The target is a bacterial DNA-binding transcriptional regulator of the ArsR family.

Target sequence: MPELLPQPTREEIDLSVVFSTLSDPLRRTAIAFLATLPDYEERNCVSFGFPVAKASLTHHFKILREAGLISQIDYGNRRASSLRRDDIEARFPGLLAMLTDELNREGGIEKAVNSAGKR

Starting nanobody, numbered sequentially along the chain: EVQLVESGGGLVQTGDSLRLSCAASGSGLNIEGAAWFRQAPGKQRELVARVDYEGRTYYADFAKVRFTISRDTAKQTVYLQMSSLRPEDTAVYYCAVRHLGIPYWGQGTQVTVSS

In silico complex, binder last:
């Protein structure tokens, strides 16, 4: 049975936490990429192609979830992440558009993933 | 467990209207948001409209004037009212809902708009 991992409510999403979370290029790139997908689309953390260890990805995605930017669902044999688009648009109108514009200015998803994942 | 049944599709002419319905069933339903998507042959699935838990709506540019998403929480049903249909609107239309944060998808209903 699928299980939604703990996350803040829309009202609990905190601006300072969101800014701190998005200051990291990997996390910012992940959100911008998810924003380009059709609504309700899910991805596992490895599918983004970030050139970092899986444990590091798991940690980054936990931070994204605890900030309220993604939902994560445990399907038992896999974990999937999806953008909390409606909550983000309600709390921070225009934020997702700004992030996707910056992704495009940086040369698109492949370039951003390769540079954001490097330490 | 949530099951979605879409209905209301079919063959219509340019300029016609259609109302698509998406009836949700399942134990302990708590639908937090809903959306309609469409997919034409050879194209990627695209958002048509969505509504969140608080009733806020968003429409794709092609849908903003001609389509309206709504829901009836008492009936656990989501609607897409489509007006001034054009051949470019021909596609399979899919309903999606979130229940307790988990997305569920319908099987799709075909809409075909002839000249």
């Amino acid at each position: 049975m699928p299980e939604l991992l703990p996350q803040p409510t829309r009202e609990e999403i905190d601006l300072s936490v969101v800014f701190s979370t998005l200051s990291d290029p990997l996390r910012r790139t992940a959100i911008a990429f998810l924003a380009t997908l059709p609504d309700y689309e899910e991805r596992n953390c490895v599918s983004f192609g970030f050139p970092v260890a899986k444990a590091s990805l798991t940690h980054h995605f936990k931070i994204l979830r605890e900030a309220g930017l993604i939902s994560q669902i445990d399907y038992g044999n896999r974990r999937a992440s999806s953008l909390r688009r409606d909550d983000i648009e309600a709390r921070f109108p225009g934020l997702l558009a700004m992030l996707t514009d910056e992704l495009n200015r940086e040369g698109g998803i492949e370039k951003a993933v390769n540079s954001a994942g490097k330490r | 467990e949530v099951q979605l049944v879409e209905s209301g599709g079919g063959l219509v002419q340019t300029g016609d209207s259609l109302r698509l319905s998406c009836a949700a069933s399942g134990s302990g339903l708590n639908i937090e948001g809903a959306a309609w998507f469409r997919q034409a042959p050879g194209k990627q699935r695209e958002l048509v409209a969505r509504v969140d838990y608080e009733g806020r709506t968003y429409y794709a540019d092609f849908a903003k004037v001609r389509f309206t998403i709504s829901r009836d929480t008492a009936k656990q049903t989501v609607y897409l009212q489509m007006s001034s249909l054009r051949p470019e609107d021909t596609a399979v239309y899919y309903c999606a809902v979130r229940h307790l944060g988990i997305p569920y998808w319908g099987q799709g209903t075909q809409v075909t708009v002839s000249s």

All structures and effects on binding described here are computed estimates, and none has been measured.

What does P103H, in the nanobody's CDR3, do to the starting design?

Prediction: The modelled interface deteriorates. Pro103 packs against the target's Tyr40, whereas the histidine mutant has no reliable pose. Proline restricts the backbone, so it may help shape the loop as well as supply a contact.

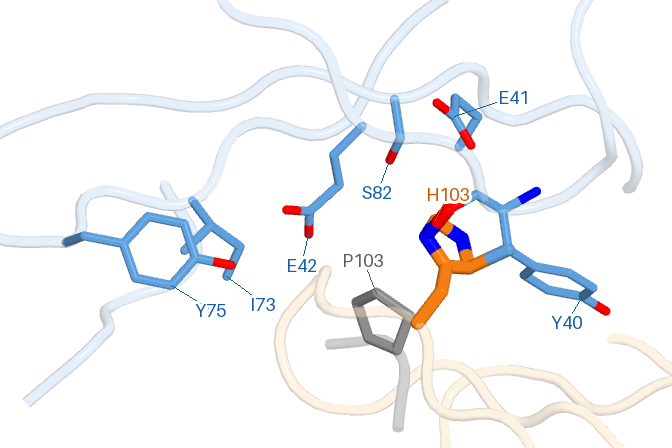
P103H near target Tyr40, Glu42 and Ile73, with the old side chain gray, the new one orange and target residues blue. These views use one predicted model apiece and draw its polar contacts as dashes; the discussion ignores those that don't recur across predictions.

How does the starting design respond to D52T in CDR2?

Prediction: Predicted affinity increases. Asp52 forms a salt bridge with the target's Arg10 and packs against its Asp86. Threonine keeps only the packing, and a few contacts elsewhere disappear. Removing a negative charge beside Asp86 may outweigh these losses. This mutant becomes the parent sequence, the best design so far and the basis for comparison.

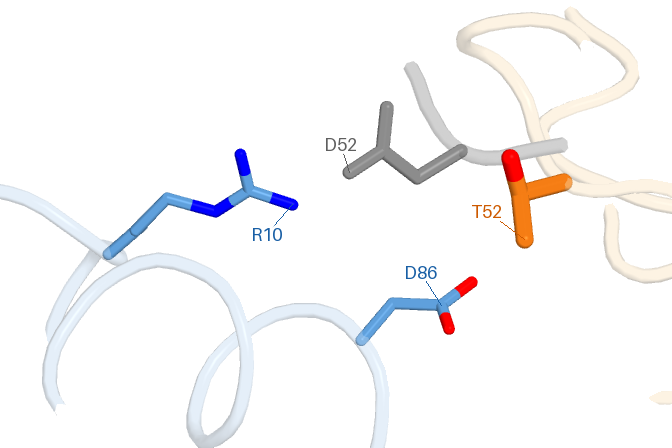
D52T with target Arg10 and Asp86.

What happens when E32D in CDR1 is combined with I102F in CDR3?

Prediction: The predicted effect is strongly negative. In the parent, Glu32 has no steady contact, while Ile102 packs against the target's Pro2 and Ile73. The mutant cannot be placed with confidence, and this pair alone cannot show which substitution is responsible.

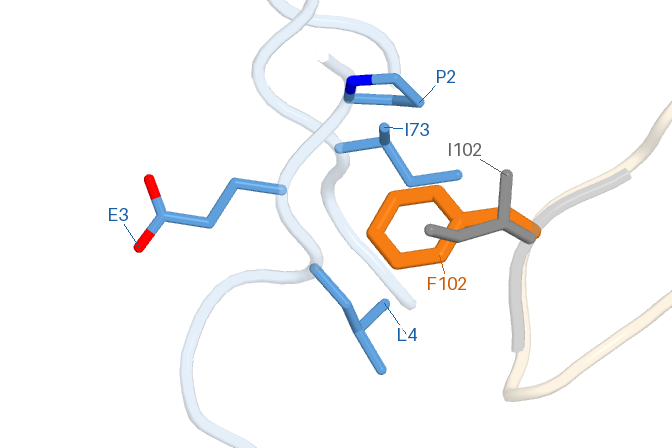
I102F overlaid on the parent's pose, near target Pro2, Leu4 and Ile73.

And what does I102F do by itself?

Prediction: It is predicted to weaken binding greatly. Isoleucine's packing against target Pro2 and Ile73 gives way to an uncertain pose, so E32D is not needed for the decline. The larger ring may be hard to accommodate as this parent sits on the target.

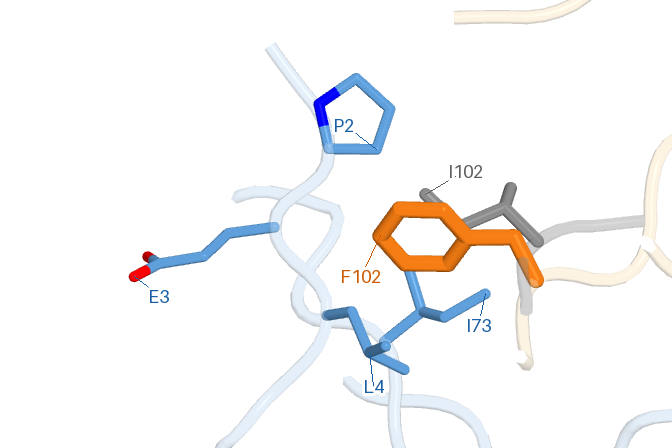
I102F with target Pro2, Glu3, Leu4 and Ile73.

How does the parent sequence fare with A35S in CDR1 and R98A in CDR3?

Prediction: The modelled interface deteriorates sharply. Ala35 and Arg98 both pack against the target's Tyr40, and Arg98 also forms a salt bridge with its Asp39. No dependable pose emerges. Losing arginine's charge and reach is a plausible cause, though serine's added polarity could also matter.

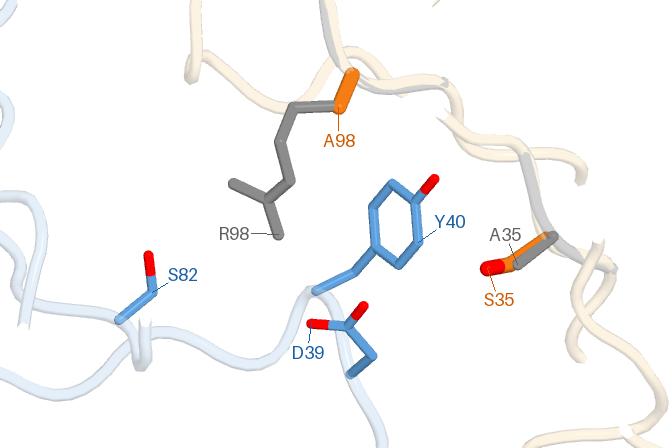
A35S and R98A overlaid on the parent's pose, near target Asp39 and Tyr40.

What is the effect of I102V in CDR3?

Prediction: Predicted affinity decreases. Valine is one carbon shorter than isoleucine and may reach the target's Pro2 and Ile73 less well, although the mutant's placement is too uncertain to confirm this.

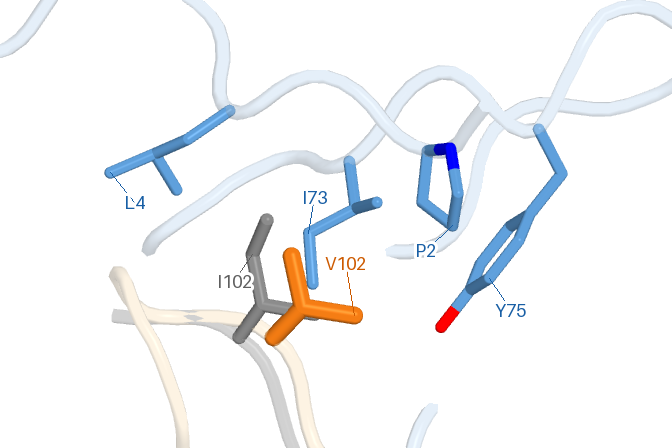
I102V with target Pro2, Leu4 and Ile73.

What follows from V97Q and Y104D, both in CDR3?

Prediction: The pair is predicted to impair binding severely. Val97 only grazes the target's Tyr40 and Tyr104 has no steady contact, so lost contacts hardly explain the mutant's lack of a reliable pose. These residues may instead support the loop's shape.

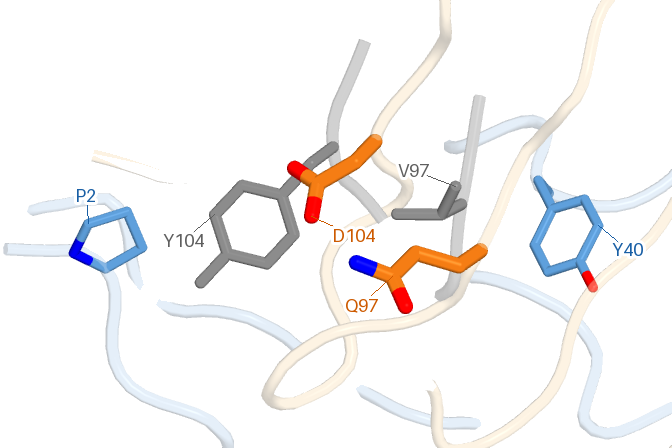
V97Q and Y104D with target Pro2 and Tyr40.

How does G101D in CDR3 affect the parent sequence?

Prediction: Predicted affinity falls steeply. Gly101 brushes the target's Leu4 and Ile73, and the aspartate mutant finds no convincing pose. The loop may need glycine's small size or its backbone freedom here.

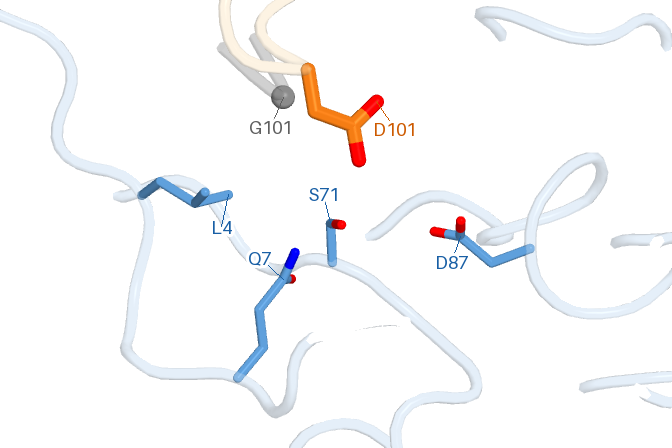
G101D overlaid on the parent's pose, near target Leu4, Gln7, Ser71 and Asp87.

What results from pairing E32D in CDR1 with Y53R in CDR2?

Prediction: The modelled interface improves. Neither position contacts the target steadily before or after, although framework Phe37 regains packing against the target's Asp39. The contacts offer little explanation, and neither substitution can be credited alone. Both join the parent sequence.

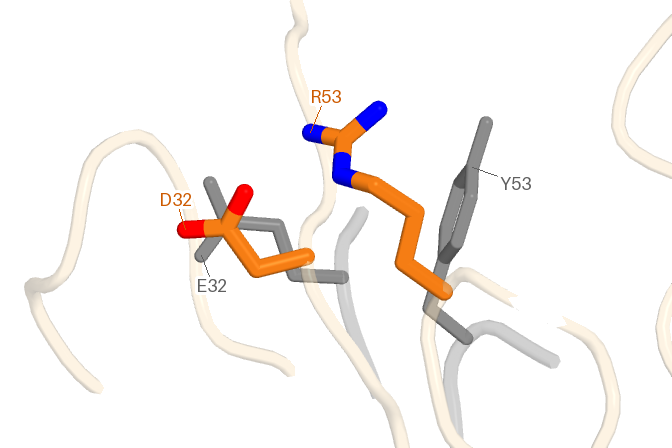
E32D and Y53R, with no target residue close enough to be drawn.

How does this parent respond to R56I in CDR2 with P103R in CDR3?

Prediction: The predicted effect is large and negative. Arg56 has no steady contact, while Pro103 packs against the target's Ile73 in this parent. The mutant's pose is unreliable, as with P103H, which suggests that proline matters, though R56I is not tested separately.

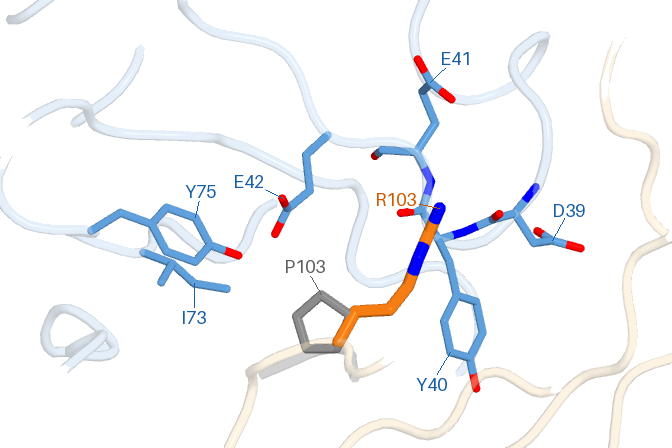
P103R overlaid on the parent's pose, near target Tyr40, Glu42 and Ile73.

What if R56I is paired with I102F instead?

Prediction: This mutant is predicted to strengthen binding greatly, and it becomes the parent sequence. The pose shifts. Where Ile102 touched target Pro2, Leu4 and Ile73, Phe102 packs against Leu4, Glu42 and the strand residues Ser71, Ile73, Ala80, Ser81 and Ser82. The nanobody's Arg53 gains a salt bridge with target Glu11, and its Arg98 pairs with target Asp39 and hydrogen-bonds to the Leu83 backbone. Position 56 still makes no steady contact.

Since I102F was harmful earlier, its value apparently depends on context: R56I, the inherited E32D and Y53R, or some combination may permit a pose that accommodates the ring.

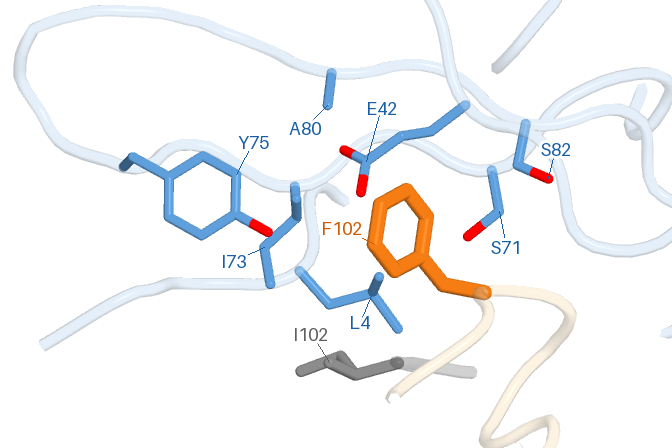
I102F with target Leu4, Glu42, Ser71, Ile73, Ala80 and Ser82.

What do T52S and R53S do together in CDR2?

Prediction: The modelled interface deteriorates markedly, leaving no trustworthy pose. Thr52 packs against target Asp86, and Arg53 pairs with target Glu11 despite lying near the like-charged Arg10. The serines remove a methyl group and a positive charge, and either loss could contribute.

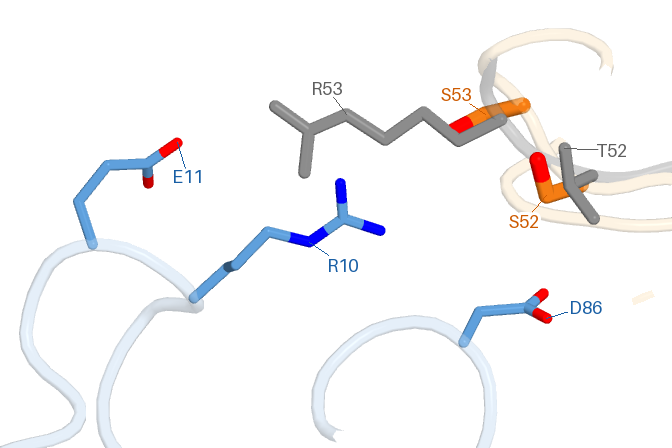
T52S and R53S with target Arg10, Glu11 and Asp86.

How does the parent sequence fare with Y58T in CDR2 and F102H in CDR3?

Prediction: Predicted affinity increases. Position 58 has no steady contact in either form. His102 gives up packing against target Ala80, Ser81 and Ser82, but keeps Leu4, Glu42, Ser71 and Ile73 and adds hydrogen bonds to Glu42 and Ser71. The nanobody's Arg98 also gains packing against target Asp86, and Trp105 a hydrogen bond to the Tyr40 backbone. A polar ring plausibly suits this partly polar patch, although Y58T may share the credit. Both substitutions are carried forward.

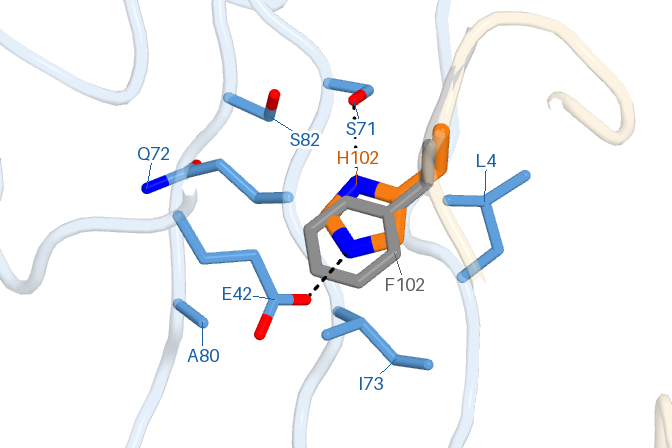
F102H with target Leu4, Glu42, Ser71 and Ile73.

What is the outcome of G33M in CDR1 with G101A in CDR3?

Prediction: Together they are predicted to weaken binding substantially. Gly33 lightly touches target Tyr40 and Asp86, while Gly101 skims Ser71, Leu83, Arg84 and Asp87. The mutant's placement is uncertain. Added side chains may crowd these close approaches, consistent with G101D, but the two effects cannot be separated.

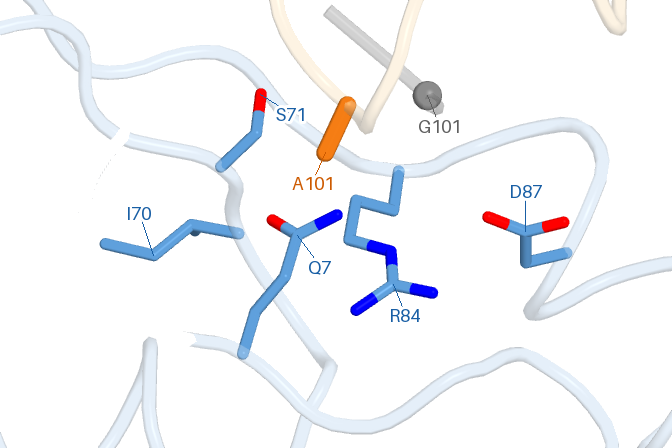
G101A overlaid on the parent's pose, near target Ser71, Arg84 and Asp87.

What happens with R98N and H102Q in CDR3?

Prediction: Predicted affinity drops sharply, and no reliable pose remains. In the parent, Arg98 forms salt bridges with target Asp39 and Asp86, and His102 hydrogen-bonds to target Glu42 and Ser71. Both replacements can hydrogen-bond, but asparagine lacks arginine's charge and length and glutamine lacks a ring, so polarity alone seems insufficient.

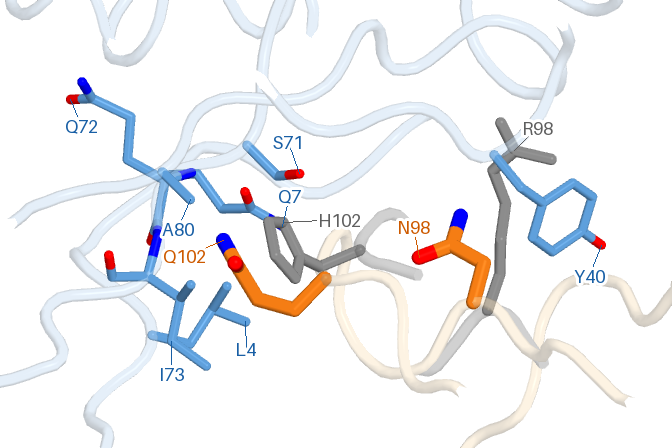
R98N and H102Q overlaid on the parent's pose, near target Tyr40, Ser71 and Ile73.

How do R98I and L100D in CDR3 affect the parent sequence?

Prediction: The predicted effect is strongly negative. Isoleucine cannot reproduce Arg98's salt bridges. Leu100 packs against target Leu4 and hydrogen-bonds through its backbone to target Gln7, and aspartate is a poor chemical match for Leu4. Either change could explain why the mutant has no settled pose.

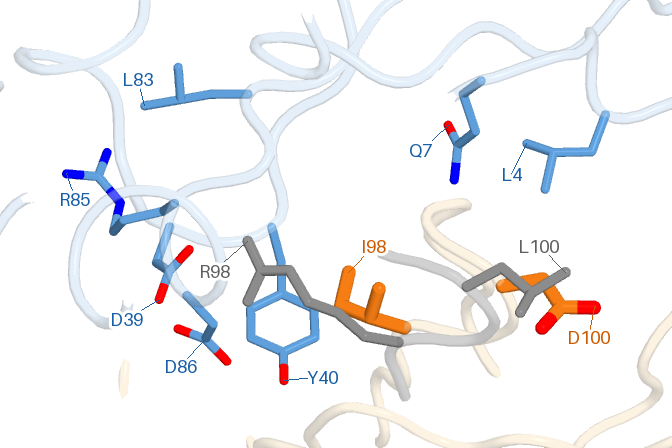
R98I and L100D overlaid on the parent's pose, near target Leu4, Gln7, Asp39 and Asp86.

What about V97M with R98H in the same loop?

Prediction: The modelled interface deteriorates. Met97 grazes target Tyr40 much as valine does. His98 still packs against Tyr40 but loses the salt bridges with target Asp39 and Asp86. Histidine is shorter and mostly uncharged, so the lost charge pairing is the likelier cause.

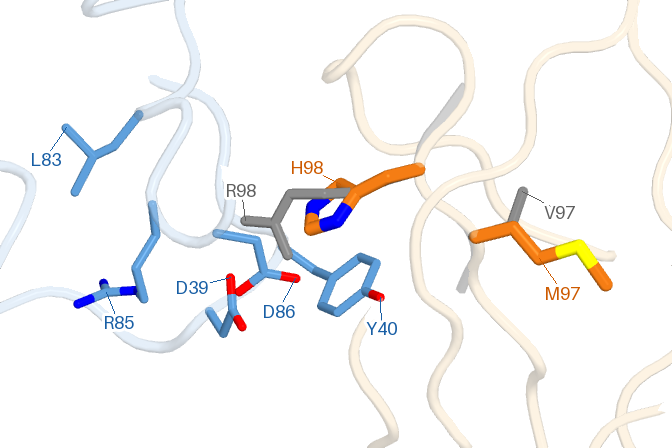
V97M and R98H with target Asp39, Tyr40 and Asp86.

What do R53K and E54I do in CDR2?

Prediction: They are predicted to impair binding greatly. Arg53 and Glu54 form salt bridges with target Glu11 and Arg10, respectively, whereas neither replacement holds a steady contact, even though lysine keeps the charge. The nanobody's Arg50 and Thr52 also lose target Asp86, suggesting that the loop loosens more widely. New packing between Pro103 and target Glu42 does not compensate.

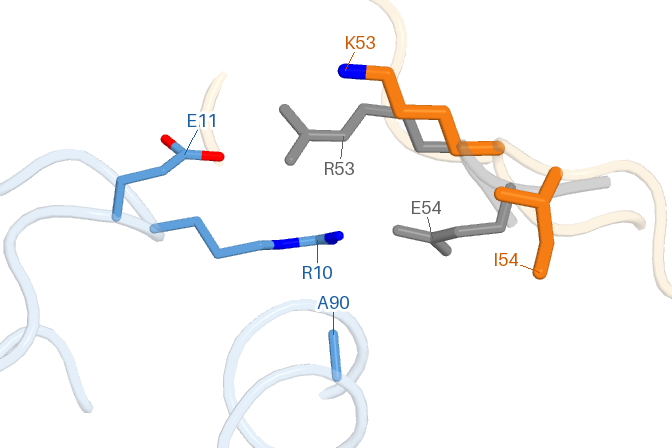
R53K and E54I with target Arg10, Glu11 and Ala90.

How does the parent sequence respond to E54Y in CDR2 with H102I in CDR3?

Prediction: Predicted affinity decreases greatly, and the mutant cannot be positioned reliably. Tyrosine lacks the charge that pairs Glu54 with target Arg10, and isoleucine cannot make His102's hydrogen bonds to target Glu42 and Ser71. Both losses may contribute.

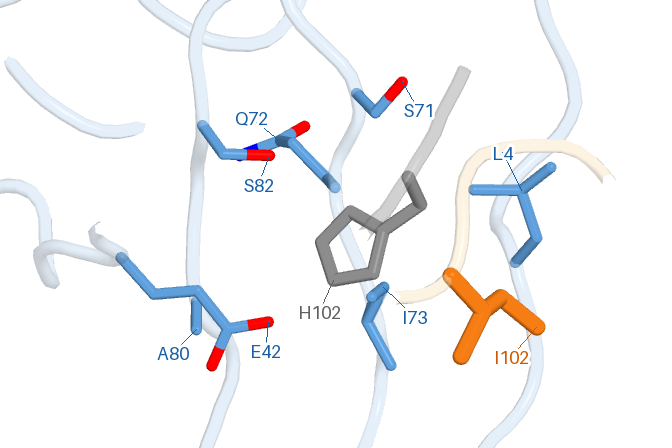
H102I with target Leu4, Glu42, Ser71 and Ile73.

The best design overall carries E32D, D52T, Y53R, R56I, Y58T and I102H. Its interface is modelled with confidence, and its predicted binding is far stronger than that of the starting nanobody.

Final sequence: EVQLVESGGGLVQTGDSLRLSCAASGSGLNIDGAAWFRQAPGKQRELVARVTREGITTYADFAKVRFTISRDTAKQTVYLQMSSLRPEDTAVYYCAVRHLGHPYWGQGTQVTVSS

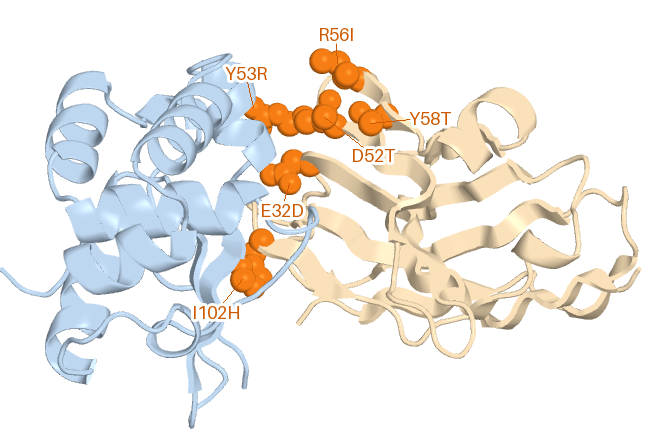
The final complex, with the target pale blue, the nanobody pale orange and side chains that differ from the start shown as orange spheres.

For this target, the predictions favor a binder that surrounds Tyr40 with small and hydrophobic side chains. Here the nanobody's Ala35, Phe37, Ala96, Pro103 and Trp105 pack against it, and Ala34 and Trp105 add hydrogen bonds involving backbone atoms. The target's Asp39 and Asp86 call for long, positive side chains, supplied by Arg50 and Arg98, with neutral threonine preferred to aspartate at binder position 52. Target Arg10 and Glu11 are matched by the opposite charges of Glu54 and Arg53.

In CDR3, the predictions favor hydrophobic Leu100 against target Leu4 and, in the final pose, a ring at position 102 that packs on target Ile73 and hydrogen-bonds to Glu42 and Ser71, as histidine does. They disfavor replacing Arg98, Gly101 or Pro103, disrupting the CDR2 charge pairs, and making Val97 and Tyr104 more polar together. Much of this evidence comes from paired substitutions, and I102F shows that a side chain's predicted value can reverse when the surrounding sequence and pose change.